The target was the ERCC4 domain-containing protein from Staphylothermus marinus, possibly a single domain of it.

Target sequence: MGFCDYIVSVDEYFVGVERKTPSDFANSVIDNRVFNQAYMLSIIFPRSYILIEGFMFEAQAFSNFPRRAYIGALVSLSLKTAPHGQRGSVSIISVETKSDVITFLELLNKQLEEKDFTNL

Starting nanobody (the binder, numbered sequentially along the chain): QVQLQESGGGLVQAGDSLRLSCTTSGSLSSLIFMGWFRQAPGEEREFGASIFSNGRTAYADSVKGRFTISRDNAKNTVYLQMNSLKAEDTAVYYCAAFTPGAKNKYSPQSYWGQGTQVTVSS

Backbone model:
């Protein structure tokens, strides 16, 4: 897979979605992969998501990644991925289960079809 | 199964131009996205430029203003016009294409060419 796990397409509007487990997120912070992925998503897609499937404690338990560092990475990503000139947005969202990932994709598709994404 | 074939690479001097071509075995209209990625020796593959089925283009900051991606649907070909080439543009350039997944429409199927070498000497 080139640069994201899912693409949601409605009326030729394309949204990229990169899925990560909390452990993979933590590992990708350590080696800077997540920042490079977010950058690439922001230049390719008008709107993208990094979708974390699981709980924060999993990064600490399975990757020995402290909670403060995990939260710091979320803050850093949100500041760096805010819309900037011609770049697309990259949102970071957490869901709990694989089933929630599918639900996210289905609801994203439905809301894009309904054009329910105009700026607030 | 989509097959991709790149052409147009070569050795040029800094400041020169090259045009890369990528021809697909299938119709461009069945693709979500086509694009060019590049990889220098010892480096990770990086995004260069892309064109979506709706005509939207995107460029990495390092090439914006110098490279132009375009397509010819009749020839099932995507082009990368590379102007004002620099030594740091030296890399193997890969064409990539993405279609909707057969089993899961959200999981795209990706296809990659074998690459074409671009070398820019100073």
């Amino acid at each position: 897979m080139g640069f994201c796990d899912y693409i949601v397409s409605v009326d030729e509007y394309f949204v990229g979605v990169e899925r990560k487990t909390p452990s993979d997120f933590a590992n990708s912070v350590i080696d800077n992969r997540v920042f490079n992925q977010a950058y690439m998503l922001s230049i390719i897609f008008p709107r993208s998501y990094i979708l974390i499937e699981g709980f924060m404690f999993e990064a600490q338990a399975f990757s020995n990644f402290p909670r403060r560092a995990y939260i710091g990475a979320l803050v850093s990503l949100s500041l760096k991925t805010a819309p900037h000139g011609q770049r697309g947005s990259v949102s970071i969202i957490s869901v709990e289960t694989k089933s929630d990932v599918i639900t996210f994709l289905e609801l994203l598709n439905k809301q894009l079809e309904e054009k329910d994404f105009t700026n607030l | 199964q989509v097959q991709l074939q790149e052409s147009g690479g070569g050795l040029v001097q800094a400041g020169d131009s090259l045009r890369l071509s990528c021809t697909t075995s299938g119709s461009l209209s069945s693709l979500i996205f086509m694009g060019w990625f590049r990889q220098a020796p010892g480096e990770e593959r990086e995004f260069g430029a892309s064109i979506f089925s709706n005509g939207r283009t995107a460029y990495a900051d390092s090439v914006k203003g110098r490279f132009t991606i375009s397509r010819d649907n009749a020839k099932n070909t995507v082009y990368l016009q590379m102007n004002s080439l620099k030594a740091e543009d030296t890399a193997v350039y890969y064409c990539a294409a993405f279609t909707p997944g057969a089993k899961n429409k959200y999981s795209p199927q990706s296809y990659w060419g074998q690459g074409t070498q671009v070398t820019v000497s100073s």

All structures and binding changes below were computed by a structure prediction model, and none was measured.

## Mutant 1: p.Pro108Met

Owing to p.Pro108Met, the complex was predicted to strengthen. In the binder's CDR3, Pro108 had rested against target Met1, Tyr6 and Ile7. Methionine contacted Cys4 and Ile7 and formed a backbone-to-backbone hydrogen bond with Asp5. Proline lacks an amide hydrogen, so replacing it probably helped the loop pair with this target strand. The mutant became the working design.

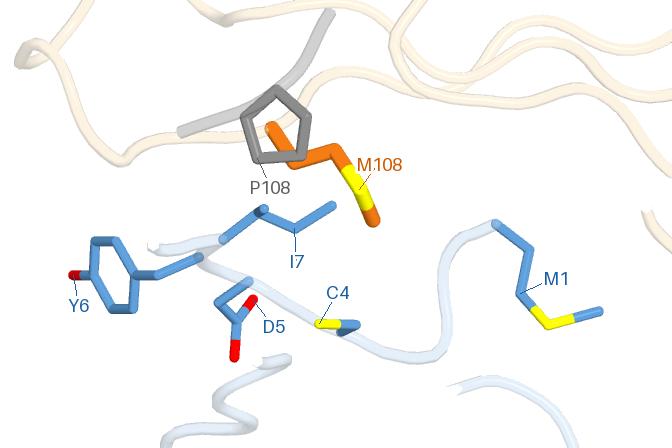
The p.Pro108Met site beside target Met1 and Cys4 to Ile7, with the old side chain gray, the new one orange and target residues blue. Here and below, any dashes link polar atoms that lie close in one sampled model; some don't hold up in repeat predictions, and the text doesn't count them.

## Mutant 2: p.Phe52Ile

The sequence containing p.Phe52Ile was modelled to bind more loosely than the working design. Phe52, in CDR2, had packed against target Phe14, Ile44 and Phe45, whereas isoleucine reached only Ile44. The binder shifted, and its Asn54 lost a hydrogen bond to the target's Glu12 backbone. The smaller side chain apparently could not span this hydrophobic patch.

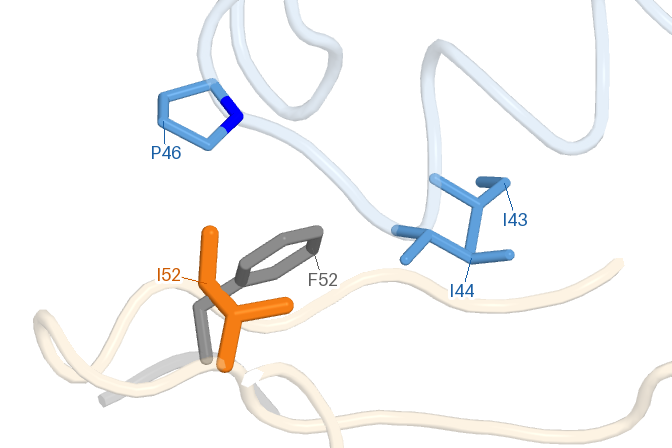
p.Phe52Ile near target Ile43, Ile44 and Pro46, with the old binder laid onto the new pose.

## Mutant 3: p.Ser107Ala

The p.Ser107Ala mutant's affinity was estimated to be close to that of the working design. CDR3 Ser107 had only grazed target Asp5 and Tyr6, while alanine settled against Tyr6. The serine hydroxyl seemed to contribute little, and the mutation was not retained.

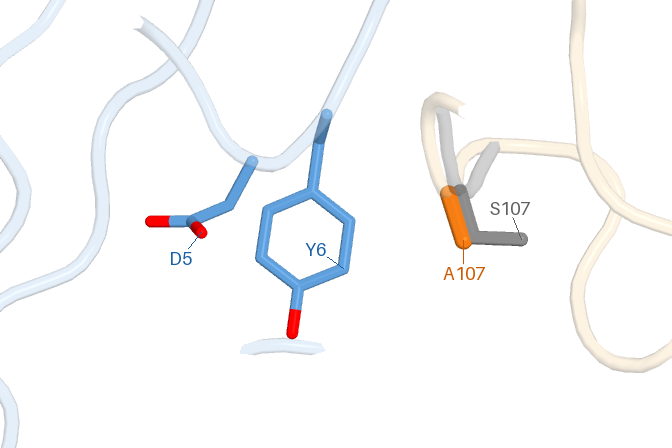
p.Ser107Ala beside target Asp5 and Tyr6.

## Mutant 4: p.Tyr106Leu

The p.Tyr106Leu mutation was expected to weaken binding. CDR3 Tyr106 had bridged a target strand (Tyr6, Val8) and helix (Leu105, Glu106, Asn109), with a main-chain hydrogen bond to Ile7. Leucine kept only the Leu105 contact, suggesting that hydrophobicity could not substitute for a broad ring.

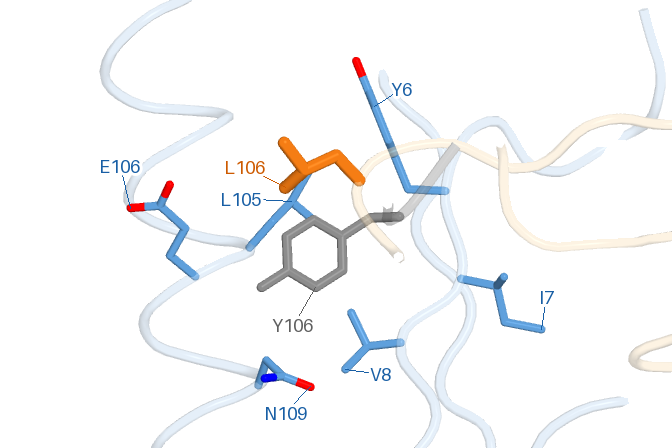
p.Tyr106Leu with target Tyr6 to Val8, Leu105, Glu106 and Asn109.

## Mutant 5: p.Phe52Arg

Against the working design, the p.Phe52Arg mutant was predicted to bind far more weakly. Arginine contacted target Ile44, Phe45 and Pro46 and hydrogen-bonded to the backbones of Phe45 and Gln86, but gave up Phe14. The binder again shifted and lost its Asn54 bond to Glu12. The new polar contacts probably could not repay placing a charge against a hydrophobic patch.

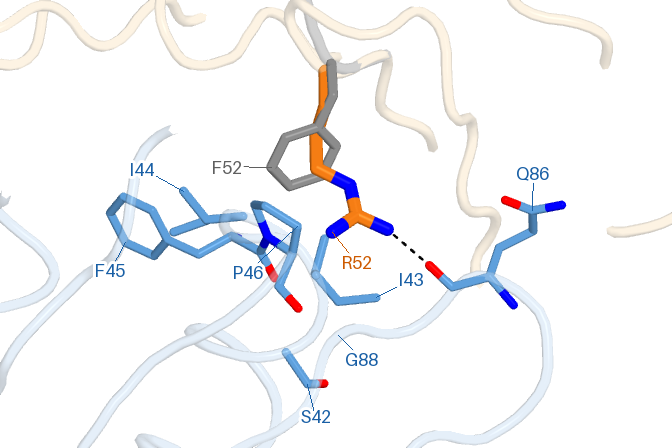
p.Phe52Arg near target Ser42 to Pro46, Gln86 and Gly88, with the old binder laid onto the new pose.

## Mutant 6: p.Ala58Trp

For p.Ala58Trp, predicted binding deteriorated sharply relative to the working design. CDR2 Ala58 had sat against Ile43 on a target helix. With tryptophan, the binder could not be placed reliably, so its contacts were unknown. Lack of room for the indole was a plausible cause.

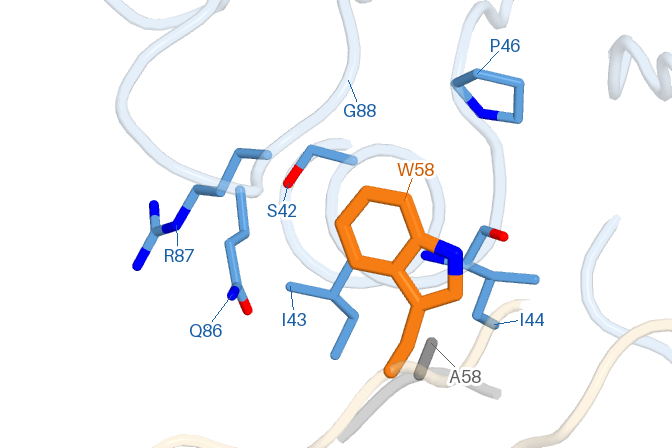
p.Ala58Trp near target Ser42 to Ile44, Pro46 and Gln86 to Gly88.

## Mutant 7: p.Tyr106Trp

With p.Tyr106Trp, the modelled complex stayed about as strong as before. Tryptophan preserved all of tyrosine's contacts and added a hydrogen bond to target Asn109. The site evidently accommodated a larger ring, but the extra bond brought no clear benefit, and Tyr106 was kept.

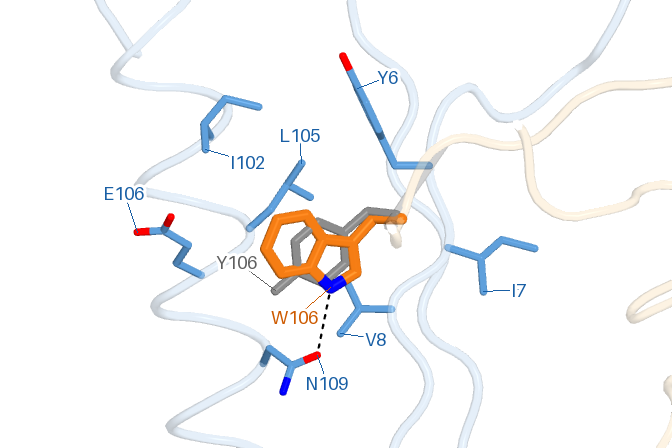
p.Tyr106Trp with target Tyr6 to Val8, Ile102, Leu105, Glu106 and Asn109.

## Mutant 8: p.Phe52Tyr

The sequence containing p.Phe52Tyr was predicted to bind much more loosely. Tyrosine still touched target Phe14 and Ile44 and hydrogen-bonded to the Ile44 backbone, but the Phe45 contact disappeared, as did the bond from binder Asn54 to Glu12. All three replacements at position 52 lost that bond and part of the hydrophobic patch, suggesting a close fit specific to phenylalanine.

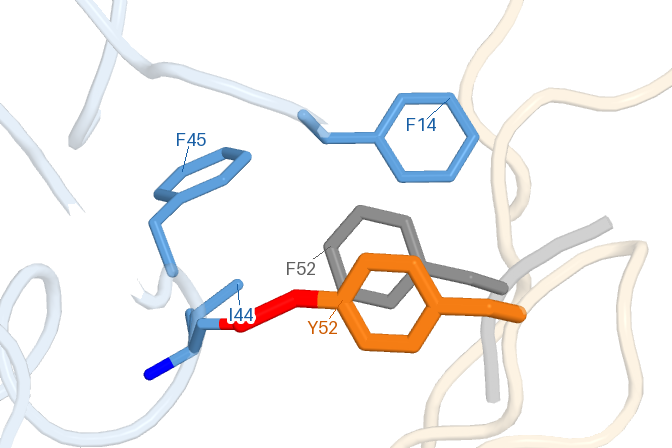
p.Phe52Tyr beside target Phe14, Ile44 and Phe45.

## Mutant 9: p.Tyr106Ala

The p.Tyr106Ala mutant's affinity was estimated to be far below that of the working design. Without the ring that had joined the target's strand and helix, no dependable binding arrangement emerged. Together with the milder loss for leucine, this pointed to position 106 as an anchor.

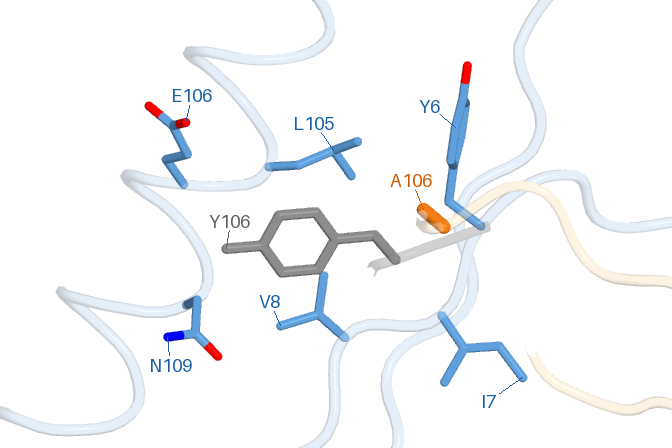
p.Tyr106Ala laid onto the earlier design's pose, with target Tyr6 to Val8, Leu105, Glu106 and Asn109.

## Mutant 10: p.Phe33Leu/p.Thr57Ile

The p.Phe33Leu/p.Thr57Ile pair was expected to improve binding. CDR1 Phe33 had contacted target Phe3, Ile7 and Ile44, while leucine retained only Phe3. CDR2 position 57 made no lasting target contact with either side chain. Elsewhere, binder Phe47 and Ser50 gained contacts with Phe3, and Phe37 with Met1. The smaller leucine may have let the target's N-terminal loop settle in, but neither mutation was tested alone. Both entered the working design.

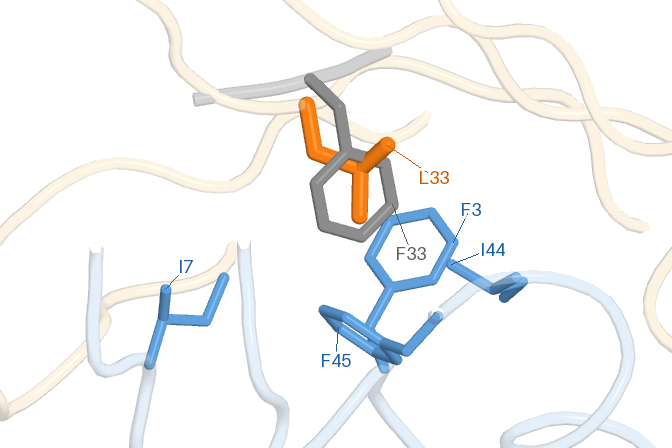
p.Phe33Leu beside target Phe3, Ile7, Ile44 and Phe45.

## Mutant 11: p.Ser50Leu/p.Asn54Ala

Compared with the working design, p.Ser50Leu/p.Asn54Ala was computed to bind more weakly. In CDR2, Leu50 added target Ile44 to serine's Phe3 contact, while Ala54 still touched Glu12 but lost asparagine's backbone hydrogen bond there and its Phe14 contact. Binder Phe37 also parted from Met1 and Met40, and Phe47 from Phe3. Crowding at position 50, the missing bond, or both could have been responsible.

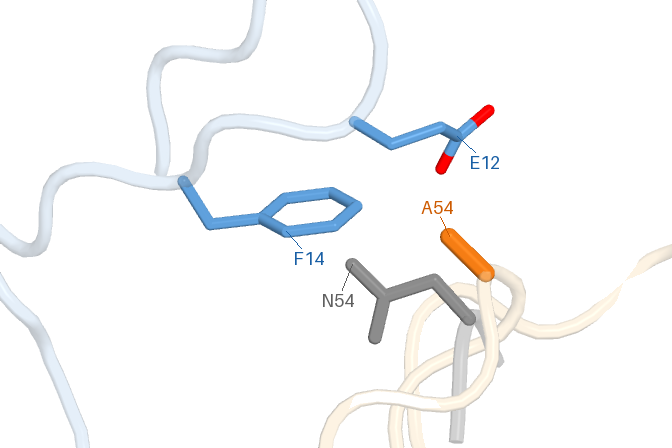
p.Asn54Ala beside target Glu12 and Phe14.

## Mutant 12: p.Phe98Tyr

For p.Phe98Tyr, predicted binding improved greatly over the working design. CDR3 Phe98 had packed against target Phe3, Cys4 and Ile7. Tyrosine lay against Gly2 and Phe3 and hydrogen-bonded to the Phe3 backbone, while binder Ser107 gained contact with Tyr6. The hydroxyl probably secured the N-terminal loop by satisfying an exposed backbone group. The mutation was carried forward.

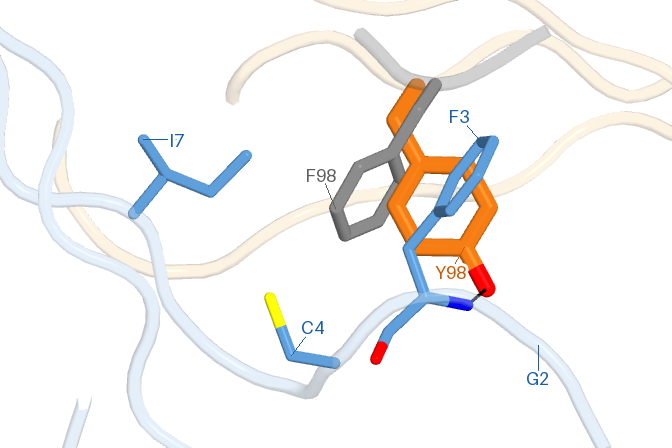
p.Phe98Tyr beside target Gly2, Phe3, Cys4 and Ile7.

## Mutant 13: p.Tyr106Phe

With p.Tyr106Phe, the complex was predicted to hold much as before. Phenylalanine kept the main-chain bond to target Ile7 and the packing against Val8, Leu105, Glu106 and Asn109, and also touched Tyr6. The ring, rather than its hydroxyl, appeared to matter here. The working design was unchanged.

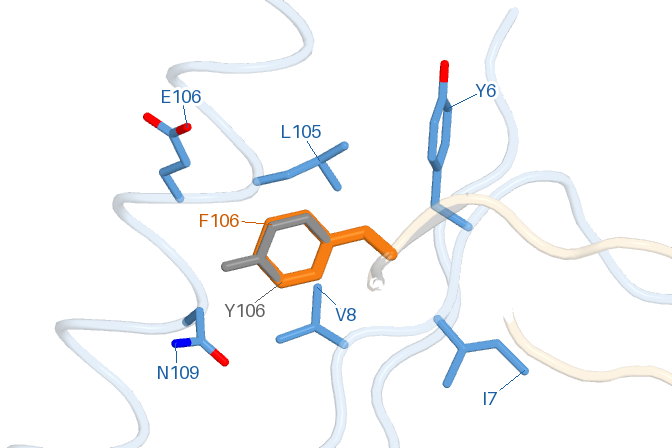
p.Tyr106Phe with target Tyr6 to Val8, Leu105, Glu106 and Asn109.

## Mutant 14: p.Tyr98Leu/p.Met108Tyr

The sequence containing p.Tyr98Leu/p.Met108Tyr was modelled to bind more loosely. Leu98 contacted target Phe3 and Ile7 but lost Gly2 and the hydrogen bond to Phe3. Tyr108 kept the backbone bond to Asp5 and the Ile7 contact, without methionine's packing against Asp5 and Tyr6. Binder Phe47 and Ser50 also lost Phe3. Removing the Tyr98 hydroxyl was a likely contributor, although the two effects were not separated.

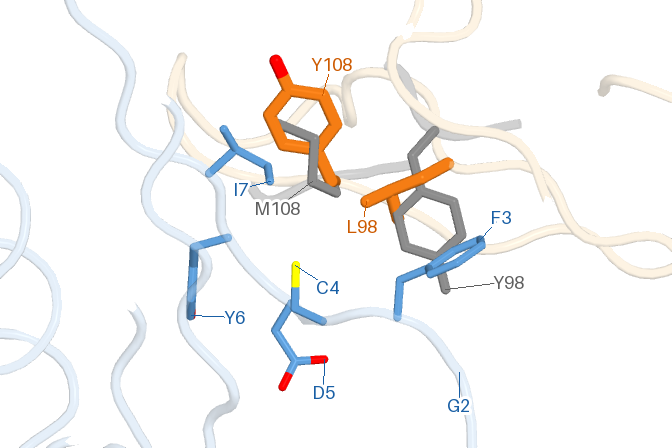
p.Tyr98Leu/p.Met108Tyr along target Gly2 to Ile7.

## Mutant 15: p.Met34Phe/p.Ser50Leu

The affinity of p.Met34Phe/p.Ser50Leu was estimated to be much lower than that of the working design. CDR1 Met34 had only brushed target Phe3, and phenylalanine made no persistent contact. Leu50 again reached Phe3 and Ile44, while binder Phe37 lost Met1 and Gly2, and Ile32 lost Ile7. Both Leu50 mutants thus showed disturbed packing at the target's N-terminus, although Phe34 might also have strained the nanobody's core.

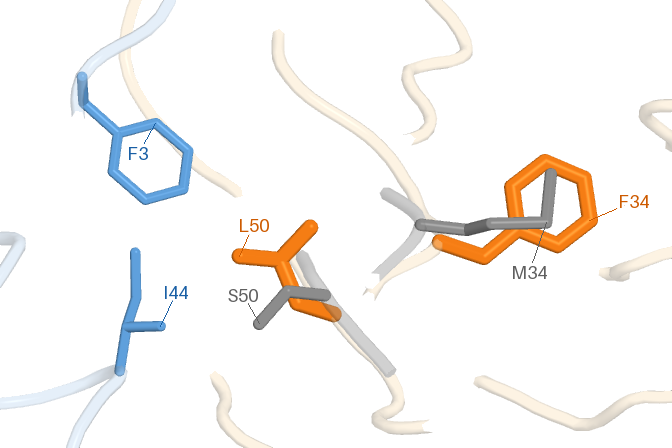
p.Met34Phe/p.Ser50Leu near target Phe3 and Ile44.

## Mutant 16: p.Ile32Asn

The p.Ile32Asn mutation was expected to weaken binding severely. CDR1 Ile32 had nestled against target Ile7 and Phe14, whereas asparagine only skimmed Phe14. A polar amide probably suited these nonpolar strand residues poorly, and new contacts between binder Tyr98 and target Cys4 did not compensate.

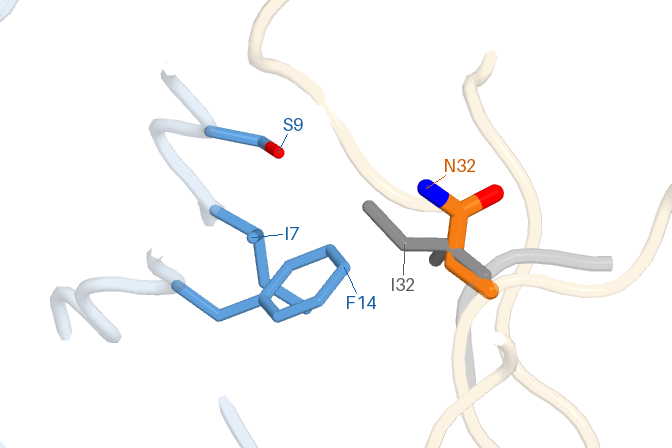
p.Ile32Asn beside target Ile7, Ser9 and Phe14.

## Mutant 17: p.Ile32Phe/p.Met34Leu

Against the working design, p.Ile32Phe/p.Met34Leu was predicted to bind far more weakly. Phe32 held neither of isoleucine's contacts with target Ile7 and Phe14, while Leu34, like methionine, scarcely reached Phe3. Binder Phe37 lost Met1, and Tyr98 lost Gly2. Position 32 seemed to need the right shape as well as hydrophobicity, though an effect of Leu34 could not be excluded.

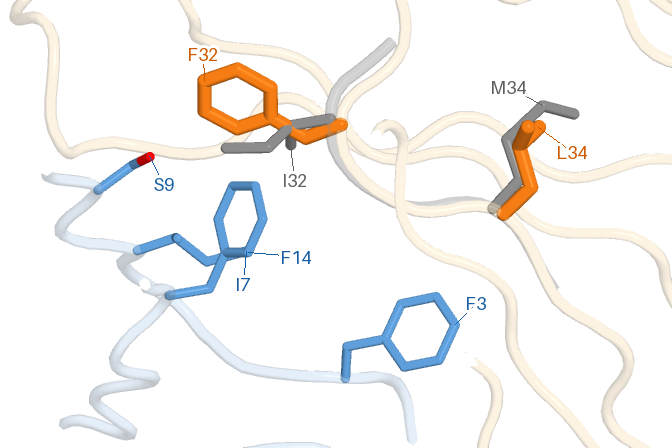
p.Ile32Phe/p.Met34Leu near target Phe3, Ile7, Ser9 and Phe14.

## Final design and target preferences

The best design was mutant 12, carrying p.Phe33Leu/p.Thr57Ile/p.Phe98Tyr/p.Pro108Met. It was predicted to bind far better than the starting nanobody, with a confidently modelled interface.

Final sequence: QVQLQESGGGLVQAGDSLRLSCTTSGSLSSLILMGWFRQAPGEEREFGASIFSNGRIAYADSVKGRFTISRDNAKNTVYLQMNSLKAEDTAVYYCAAYTPGAKNKYSMQSYWGQGTQVTVSS

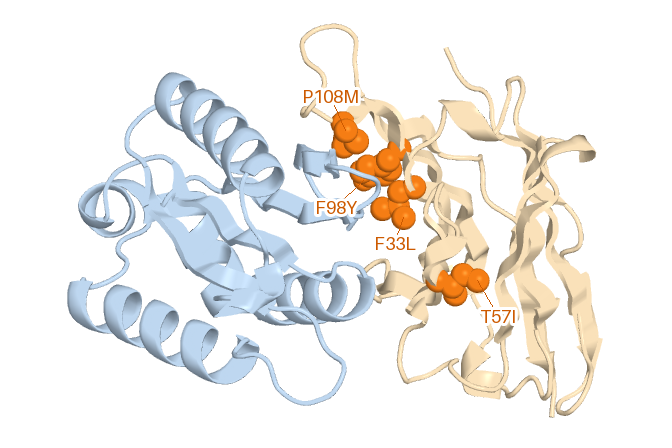
The whole final complex, with the target pale blue, the binder pale orange and side chains that differ from the start as orange spheres.

The predictions favored a binder that enclosed target Phe3 and hydrogen-bonded to the backbone of the N-terminal segment. Binder Leu33, Phe37, Phe47 and Ser50 surrounded Phe3, Tyr98 bonded to its backbone, and the main chain at positions 106 and 108 paired with target Ile7 and Asp5. Methionine was preferred to proline at 108, and position 106 called for an aromatic ring, with tyrosine, phenylalanine and tryptophan about equivalent.

On the neighboring hydrophobic surface, the predictions favored binder Ile32 against target Ile7 and Phe14, and Phe52 against Phe14, Ile44 and Phe45, with Asn54 bonded to the Glu12 backbone. Binder Asp61 hydrogen-bonded to target Tyr39 and formed a salt bridge with Arg87, but was never varied.

The changes to avoid, on these predictions, were a nonaromatic residue at 106, a polar one at 32, any tested replacement of Phe52, and bulk at 58. Leucine at 50 and phenylalanine at 32 were also disfavored, though only in double mutants. An added hydrogen bond appeared useful only where it suited the surrounding packing: the same phenylalanine-to-tyrosine exchange greatly improved predicted binding at position 98 and greatly weakened it at position 52.